Biochemist: The target is cytochrome c556 from Stappiaceae: MLKTCMRGLAFAVPLFMASSLAIADPVETRQNMMKSVGAATGTLGKMLKGETDYDAALATMAMRVLFTTPSGFVTQFPEGSETGGDTEAAPKIWEDKAGFEKIAMDLQAAALAALPAAGGGLEQLKGAFGPVAQNCKACHEDYRIKKD

The starting minibinder is: EEEEGELYPLLHIESEDYSAILFAMKDKKNWIFFFDVYLKKTEKPGTIPFKGKKFKLSKEEREKIYREGFENLGVSKEEIEKFLEMAKKKQ

The predicted pose of the binder on its target:
Amino acid sequence: MLKTCMRGLAFAVPLFMASSLAIADPVETRQNMMKSVGAATGTLGKMLKGETDYDAALATMAMRVLFTTPSGFVTQFPEGSETGGDTEAAPKIWEDKAGFEKIAMDLQAAALAALPAAGGGLEQLKGAFGPVAQNCKACHEDYRIKKD
Amino acid sequence: EEEEGELYPLLHIESEDYSAILFAMKDKKNWIFFFDVYLKKTEKPGTIPFKGKKFKLSKEEREKIYREGFENLGVSKEEIEKFLEMAKKKQ
């Protein structure tokens, strides 16, 4: 019997599937980590500017994100990820890995030191936030591609 | 910093061995989940982001996040199973 089956051939198109969760490649992963750091920094900044009420639990959680992210973040810059995607990572990261890692560890240390202050009231948070924010700024000045 | 977002704590489990928090953050039409762990004995922090399309995570998705997060920090399977039992009771 002939080629009668050709009409009934169903392509099993694998829909974008099952698991709605994925670990991203290094470029997307470090970008997602920066988004969480940005959300944490923004949360603290709003409290400090009086745009939202001070909340000790939330301030502590935000500062904790700044403490826990840097160690994993620096692992997301393997060789071969200098380009690709919409990366904003500057070439200096790969030219001076030690300097890049030091800034990240300085942020982690500053955030760890700031954890008690974050939950200790708005004035304590204010006193501790400066060193934390300075590390964010320093990293972006040297290791992030400047926007046009 | 331009991105404006809020961190939503979904689970917080504190023990003598670790502190673990699951955060969610809205990212345009998607959600990013951060399983944030601090191992107290070794003072080792770590977080792994997971991207999802919905705020509500299934039981299987939550367990995947917890297993992968602890495995990334070298936590034993026995401790991971203990955590999963505690998380089940709280969720």

Structural biologist: Every structure and binding outcome here is predicted rather than measured.

Biochemist: Do the binder swaps Glu1Phe/His12Phe/Ser19Asp/Phe33Val improve predicted binding?

Structural biologist: Ser19 hydrogen-bonds to target Arg64, while the others make little or no contact. No, predicted binding falls sharply, with no reliable pose. Aspartate might seem to suit arginine, so the cause is unclear.

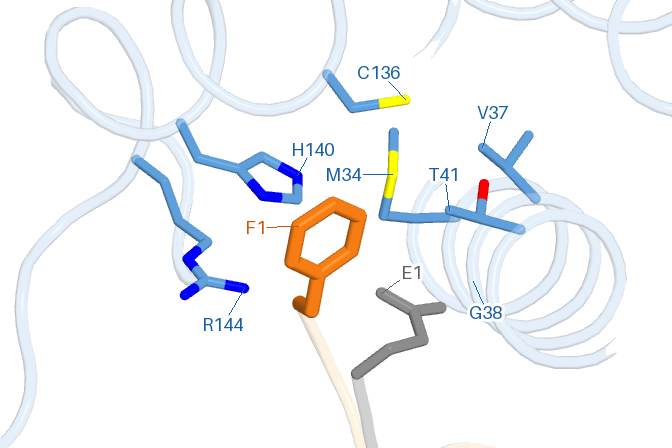
Glu1Phe with target Met34, Val37 and His140, showing the old side chain in gray, the new in orange and target residues in blue. Only one of the repeated predictions is pictured each time, with dashes for its possible hydrogen bonds; a bond that most other predictions lack is treated as absent in the text.

Biochemist: How would you classify Glu1Gln/Gly5Ser/Ile21Lys/Tyr38Val?

Structural biologist: Ile21 rests against target Arg64, and Tyr38 against target Phe67. The variant is predicted to be strongly affinity-reducing, and no convincing complex forms. Lysine may repel the arginine, and valine may not reach the phenylalanine.

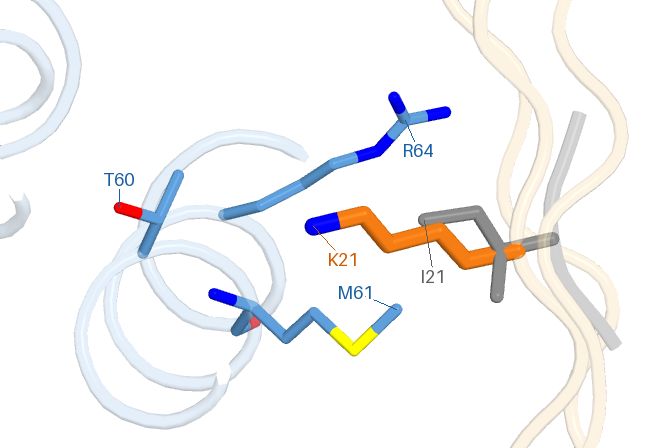
Ile21Lys laid onto the earlier pose, with target Thr60, Met61 and Arg64.

Biochemist: Which is predicted to bind more tightly, Asp36Met/Leu57Phe/Glu68His or the incumbent?

Structural biologist: Asp36 forms a salt bridge with target Arg64 and hydrogen-bonds to target Thr68; the others only graze the target. The incumbent is predicted to bind better. Met36 lies against target Arg64, Val65 and Thr68, but that packing probably cannot replace the charge pairing.

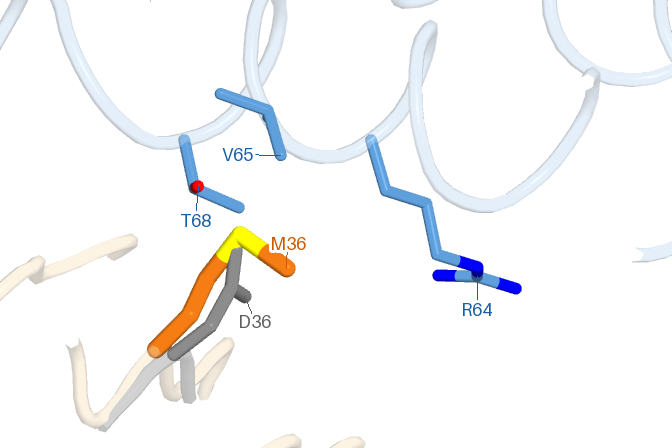
Asp36Met with target Arg64, Val65 and Thr68.

Biochemist: Does Met25Gln/Pro45Phe/Thr47Ser help?

Structural biologist: Met25 touches target Lys35 and Ser36, Pro45 meets target Phe67, Thr68 and Ser71, and Thr47 touches target Thr69. No, modelled binding is far worse. There is no dependable pose, though phenylalanine may be too bulky at 45.

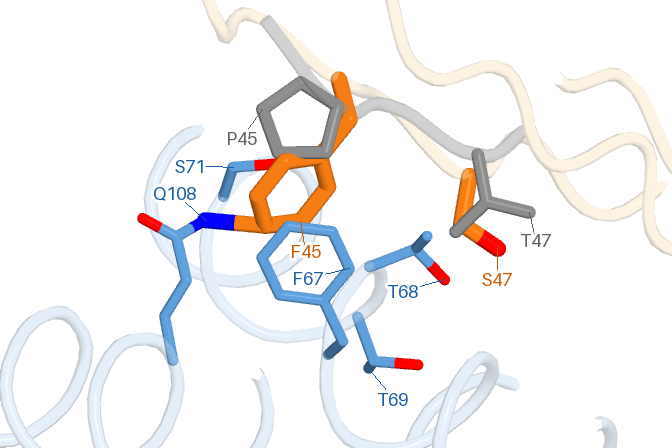
Pro45Phe/Thr47Ser with target Phe67, Thr68, Thr69 and Ser71.

Biochemist: Is Phe34Gln/Asp36Trp/Lys51Trp enhancing, reducing or neutral?

Structural biologist: Phe34 covers target Asn32 and Ser36, while Asp36 and Lys51 pair with target Arg64 and Glu28, respectively. The variant greatly reduces predicted affinity, leaving the placement uncertain. Losing both salt bridges to bulky tryptophans is a plausible cause.

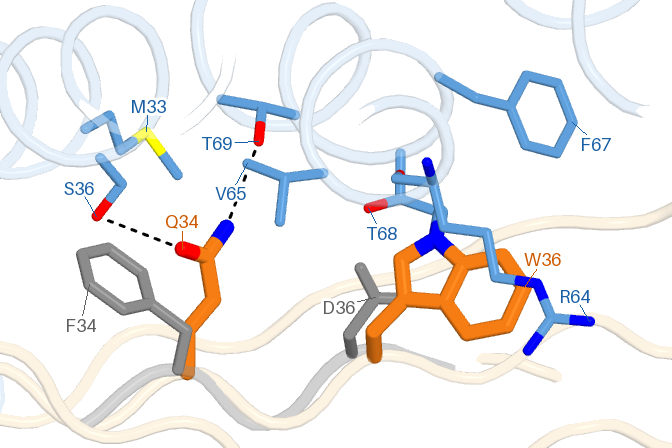
Phe34Gln/Asp36Trp with target Ser36, Arg64 and Thr68.

Biochemist: How does Ala20Ser/Asp27Asn/Lys51Ile compare with the incumbent?

Structural biologist: Ala20 brushes target Arg64, Asp27 pairs with target Lys35, and Lys51 with target Glu28. The incumbent is expected to bind far more tightly. The variant finds no clear pose, perhaps because both charge pairs go at once.

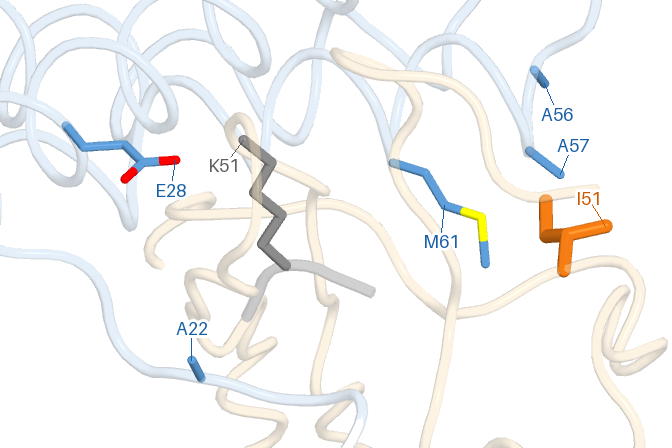
Lys51Ile laid onto the earlier pose, with target Ala22 and Glu28.

Biochemist: Is Glu2Ser/Leu7Ile expected to bind better?

Structural biologist: Glu2 has no lasting contact, while Leu7, in a loop, sits on target Ala39 and Ala40. No, predicted binding is worse. Ile7 keeps both partners and adds target Met61, so the contacts don't explain the loss.

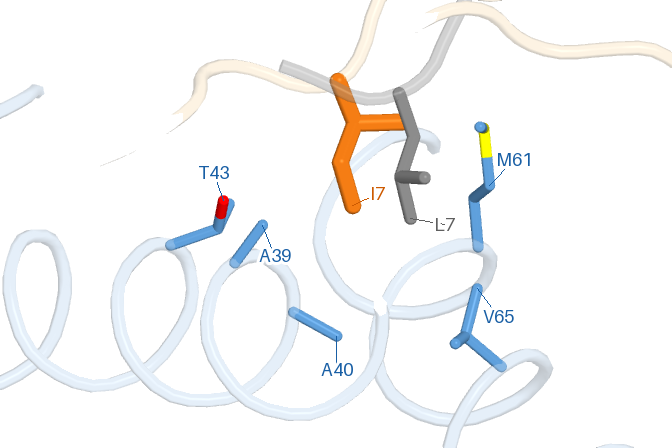
Leu7Ile with target Ala39, Ala40 and Met61.

Biochemist: How would you class Asp27Asn/Pro45Thr/Phe50Ile/Lys53Arg?

Structural biologist: In order, the old residues meet target Lys35, the Phe67 patch, Ile23 and, faintly, Ser20. The prediction is neutral. Thr45 adds hydrogen bonds to target Thr68, Ser71 and Gln108, possibly offsetting the salt bridge lost at 27 and the packing lost at 50.

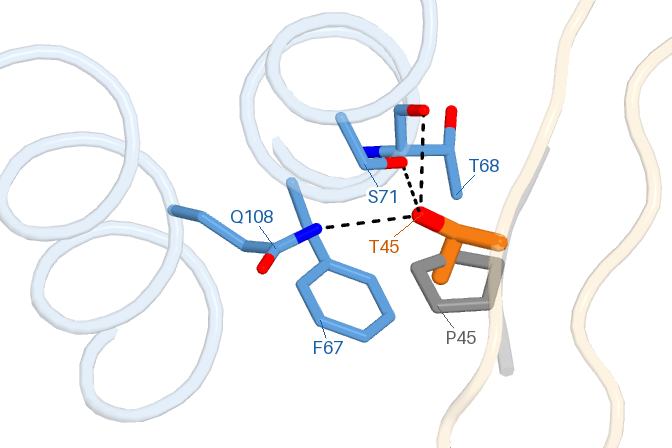
Pro45Thr with target Phe67, Thr68, Ser71 and Gln108.

Biochemist: Which is modelled as tighter, the incumbent or Glu1Leu/Leu7Gly/Phe34Asn/Tyr38Arg?

Structural biologist: Leu7, Phe34 and Tyr38 pack around target Ala40, Ser36 and Phe67, respectively. The incumbent is, by a wide computed margin. The variant cannot be placed reliably, probably because it gives up packing at several sites.

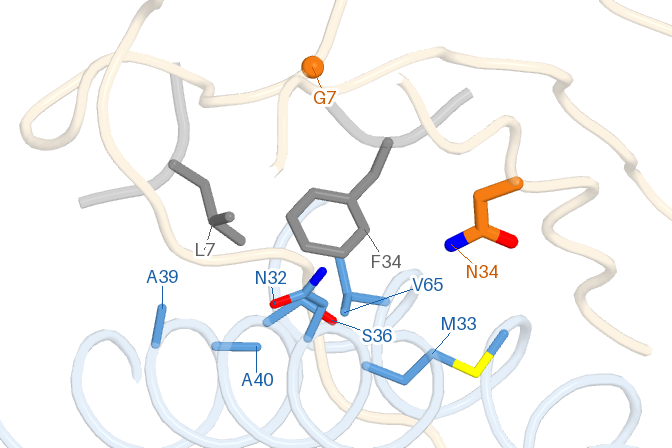
Leu7Gly/Phe34Asn laid onto the earlier pose, with target Asn32, Ser36, Ala39 and Ala40.

Biochemist: Does Leu7Tyr/Asp36Tyr/Pro45Ser raise computed affinity?

Structural biologist: The old residues contact the target's alanine pair, Arg64 and Phe67, respectively. No, predicted affinity drops steeply, with no trustworthy pose. The missing Asp36 salt bridge is again a suspect, though the swaps cannot be separated.

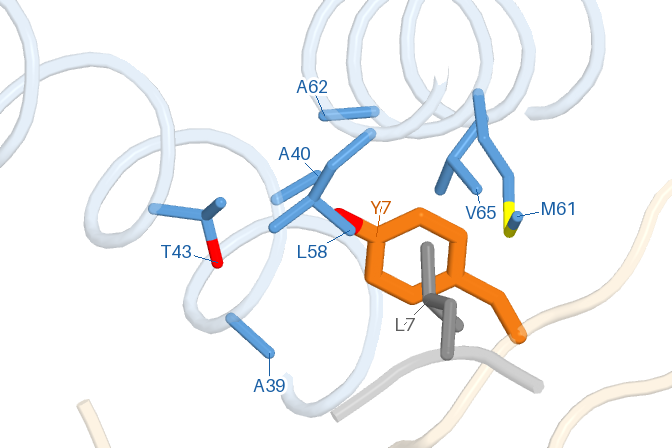
Leu7Tyr with target Ala39, Ala40 and Met61.

Biochemist: Which category fits Tyr38Glu/Lys64Glu?

Structural biologist: Binder Tyr38 leans on target Phe67, and binder Lys64 hardly reaches target Leu21. The variant is modelled as strongly affinity-reducing. No pose is convincing, and lost ring packing seems likely to matter, although the added negative charge could too.

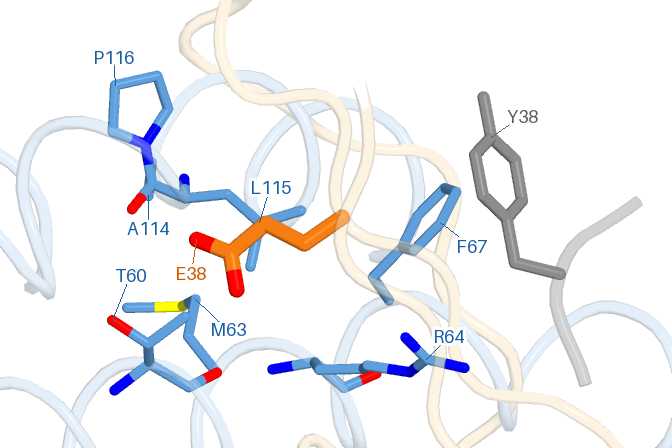
Tyr38Glu laid onto the earlier pose, with target Arg64 and Phe67.

Biochemist: Is Lys28Gly/Pro45Ile/Arg62Lys or the incumbent expected to hold on better?

Structural biologist: Only Pro45 makes contact, at target Phe67, Thr68 and Ser71. Neither leads; they are predicted to be about equivalent. The binder shifts, and Ile45 keeps the packing but loses the backbone hydrogen bond to target Ser71. Gains and losses elsewhere may cancel.

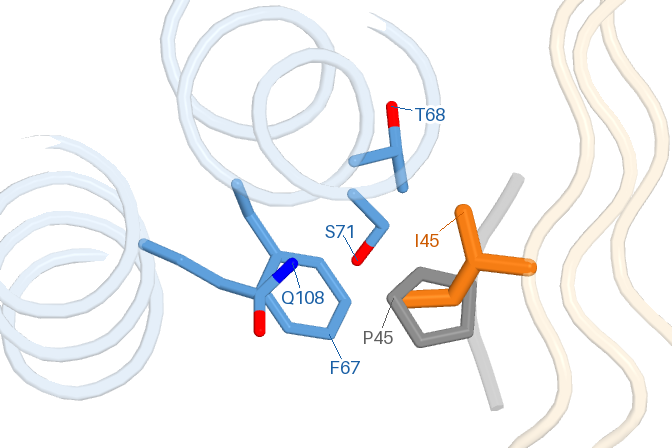
Pro45Ile with target Phe67, Thr68 and Ser71.

Biochemist: Does Glu3Lys/Pro45Ile/Pro49Ala improve modelled binding?

Structural biologist: Glu3 has no partner, Pro45 sits as before, and Pro49 touches target Thr29, Asn32 and Met33. Yes, predicted binding goes up, and this becomes the incumbent. In a shifted pose, Ile45 meets target Cys5, Thr68 and Ser71, Ala49 makes little contact, and binder Glu6 pairs with target Lys46. Pro45Ile has just appeared in a neutral variant, so its companions probably matter; removing both prolines may let their strand resettle.

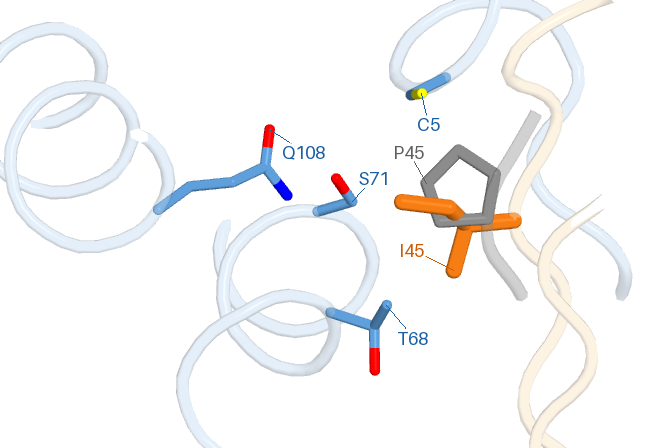
Pro45Ile with target Cys5, Thr68 and Ser71, the old binder laid onto the new pose.

Biochemist: On that background, how would you classify Phe33His/Phe34Gln/Gly46Ala/Thr47Val?

Structural biologist: Phe33 has no stable contact, Phe34 covers target Asn32 and Ser36, and Gly46 and Thr47 skim target Ala10. The variant is predicted to be affinity-enhancing and is carried forward. The pose moves again, with Gln34 hydrogen-bonding to target Ser36 and Thr69, and Val47 nestling against target Met33 and Gly72. An amide plausibly suits those hydroxyls, and valine the nonpolar patch. Phe34Gln also appears in the much poorer variant with the tryptophans, so context seems important.

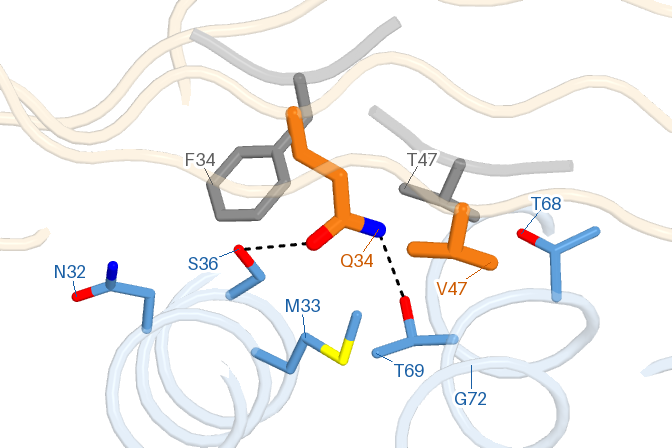
Phe34Gln/Thr47Val with target Met33, Ser36, Thr69 and Gly72.

Biochemist: Which is predicted to bind more tightly, that incumbent or its Met25Ile/Phe55Lys variant?

Structural biologist: Met25 now touches target Lys35, Ser36 and Ala39, while Phe55 has no regular partner. The variant is predicted to be tighter and takes over. Ile25 keeps only target Ser36 and Ala39, and Lys55 gains nothing, so contacts don't account for it. Isoleucine's preference for strands may help.

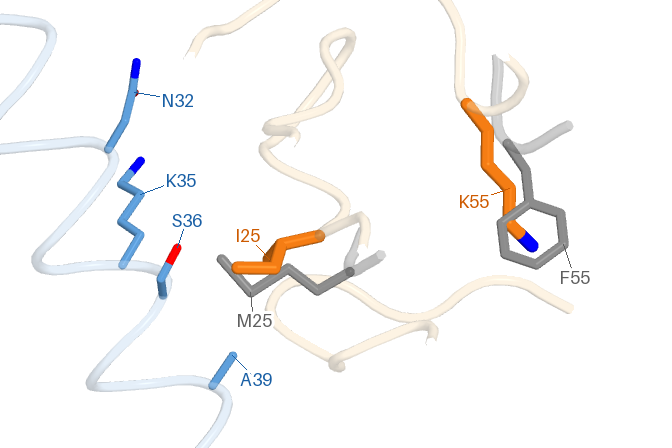
Met25Ile/Phe55Lys with target Lys35, Ser36 and Ala39.

Biochemist: Does adding Glu68Lys/Asn72Met help?

Structural biologist: Both sit on the binder's helix without lasting target contact. No, predicted binding stays about the same, and the incumbent stands. The pose shifts, but neither new side chain engages the target, which may be why.

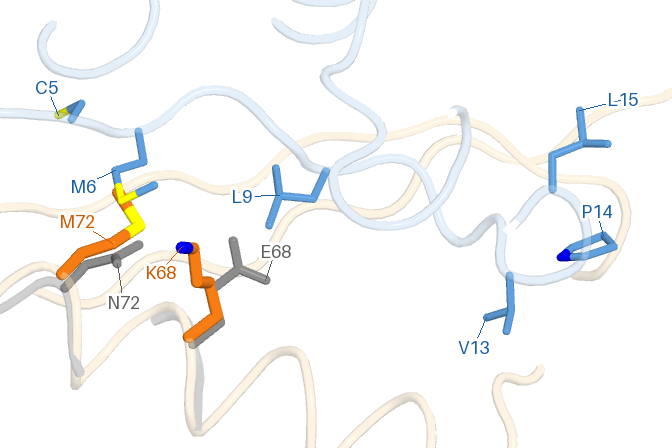
Glu68Lys/Asn72Met with target Met6, Leu9 and Val13.

Biochemist: Which design is best overall?

Structural biologist: It carries Glu3Lys/Met25Ile/Phe33His/Phe34Gln/Pro45Ile/Gly46Ala/Thr47Val/Pro49Ala/Phe55Lys, has a confidently modelled interface and is predicted to bind far better than the start: EEKEGELYPLLHIESEDYSAILFAIKDKKNWIHQFDVYLKKTEKIAVIAFKGKKKKLSKEEREKIYREGFENLGVSKEEIEKFLEMAKKKQ

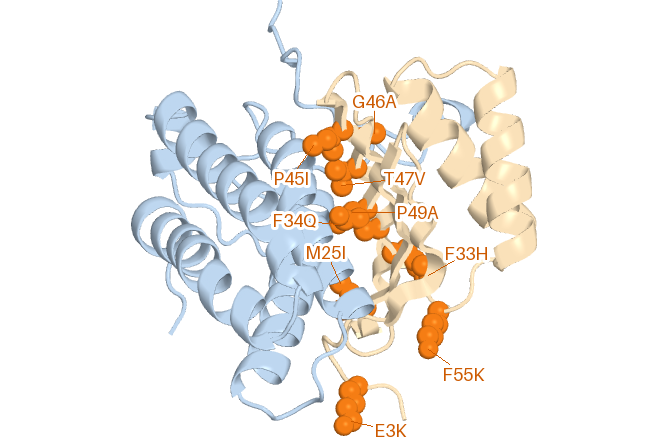
The final complex, with the target pale blue, the binder pale orange and side chains that differ from the start as orange spheres.

Biochemist: What does this target want from a binder?

Structural biologist: The predictions favor a sheet laid across its helices, with well-matched polar groups. Binder Asp36 and Ser19 engage target Arg64, binder Asp27 pairs with target Lys35, and binder Gln34 bridges target Ser36 and Thr69.

Around those, they favor nonpolar packing: an aromatic Tyr38 and a branched Ile45 on target Phe67, Ile21 on target Met61, Phe23 on target Val65, Leu7 and Ile25 on the target's alanine pair, and Val47 on target Met33.

They argue against replacing binder Leu7, Asp36 or Tyr38, putting lysine beside target Arg64, or removing several salt bridges together. Every variant combines swaps, so each single-position preference remains an inference.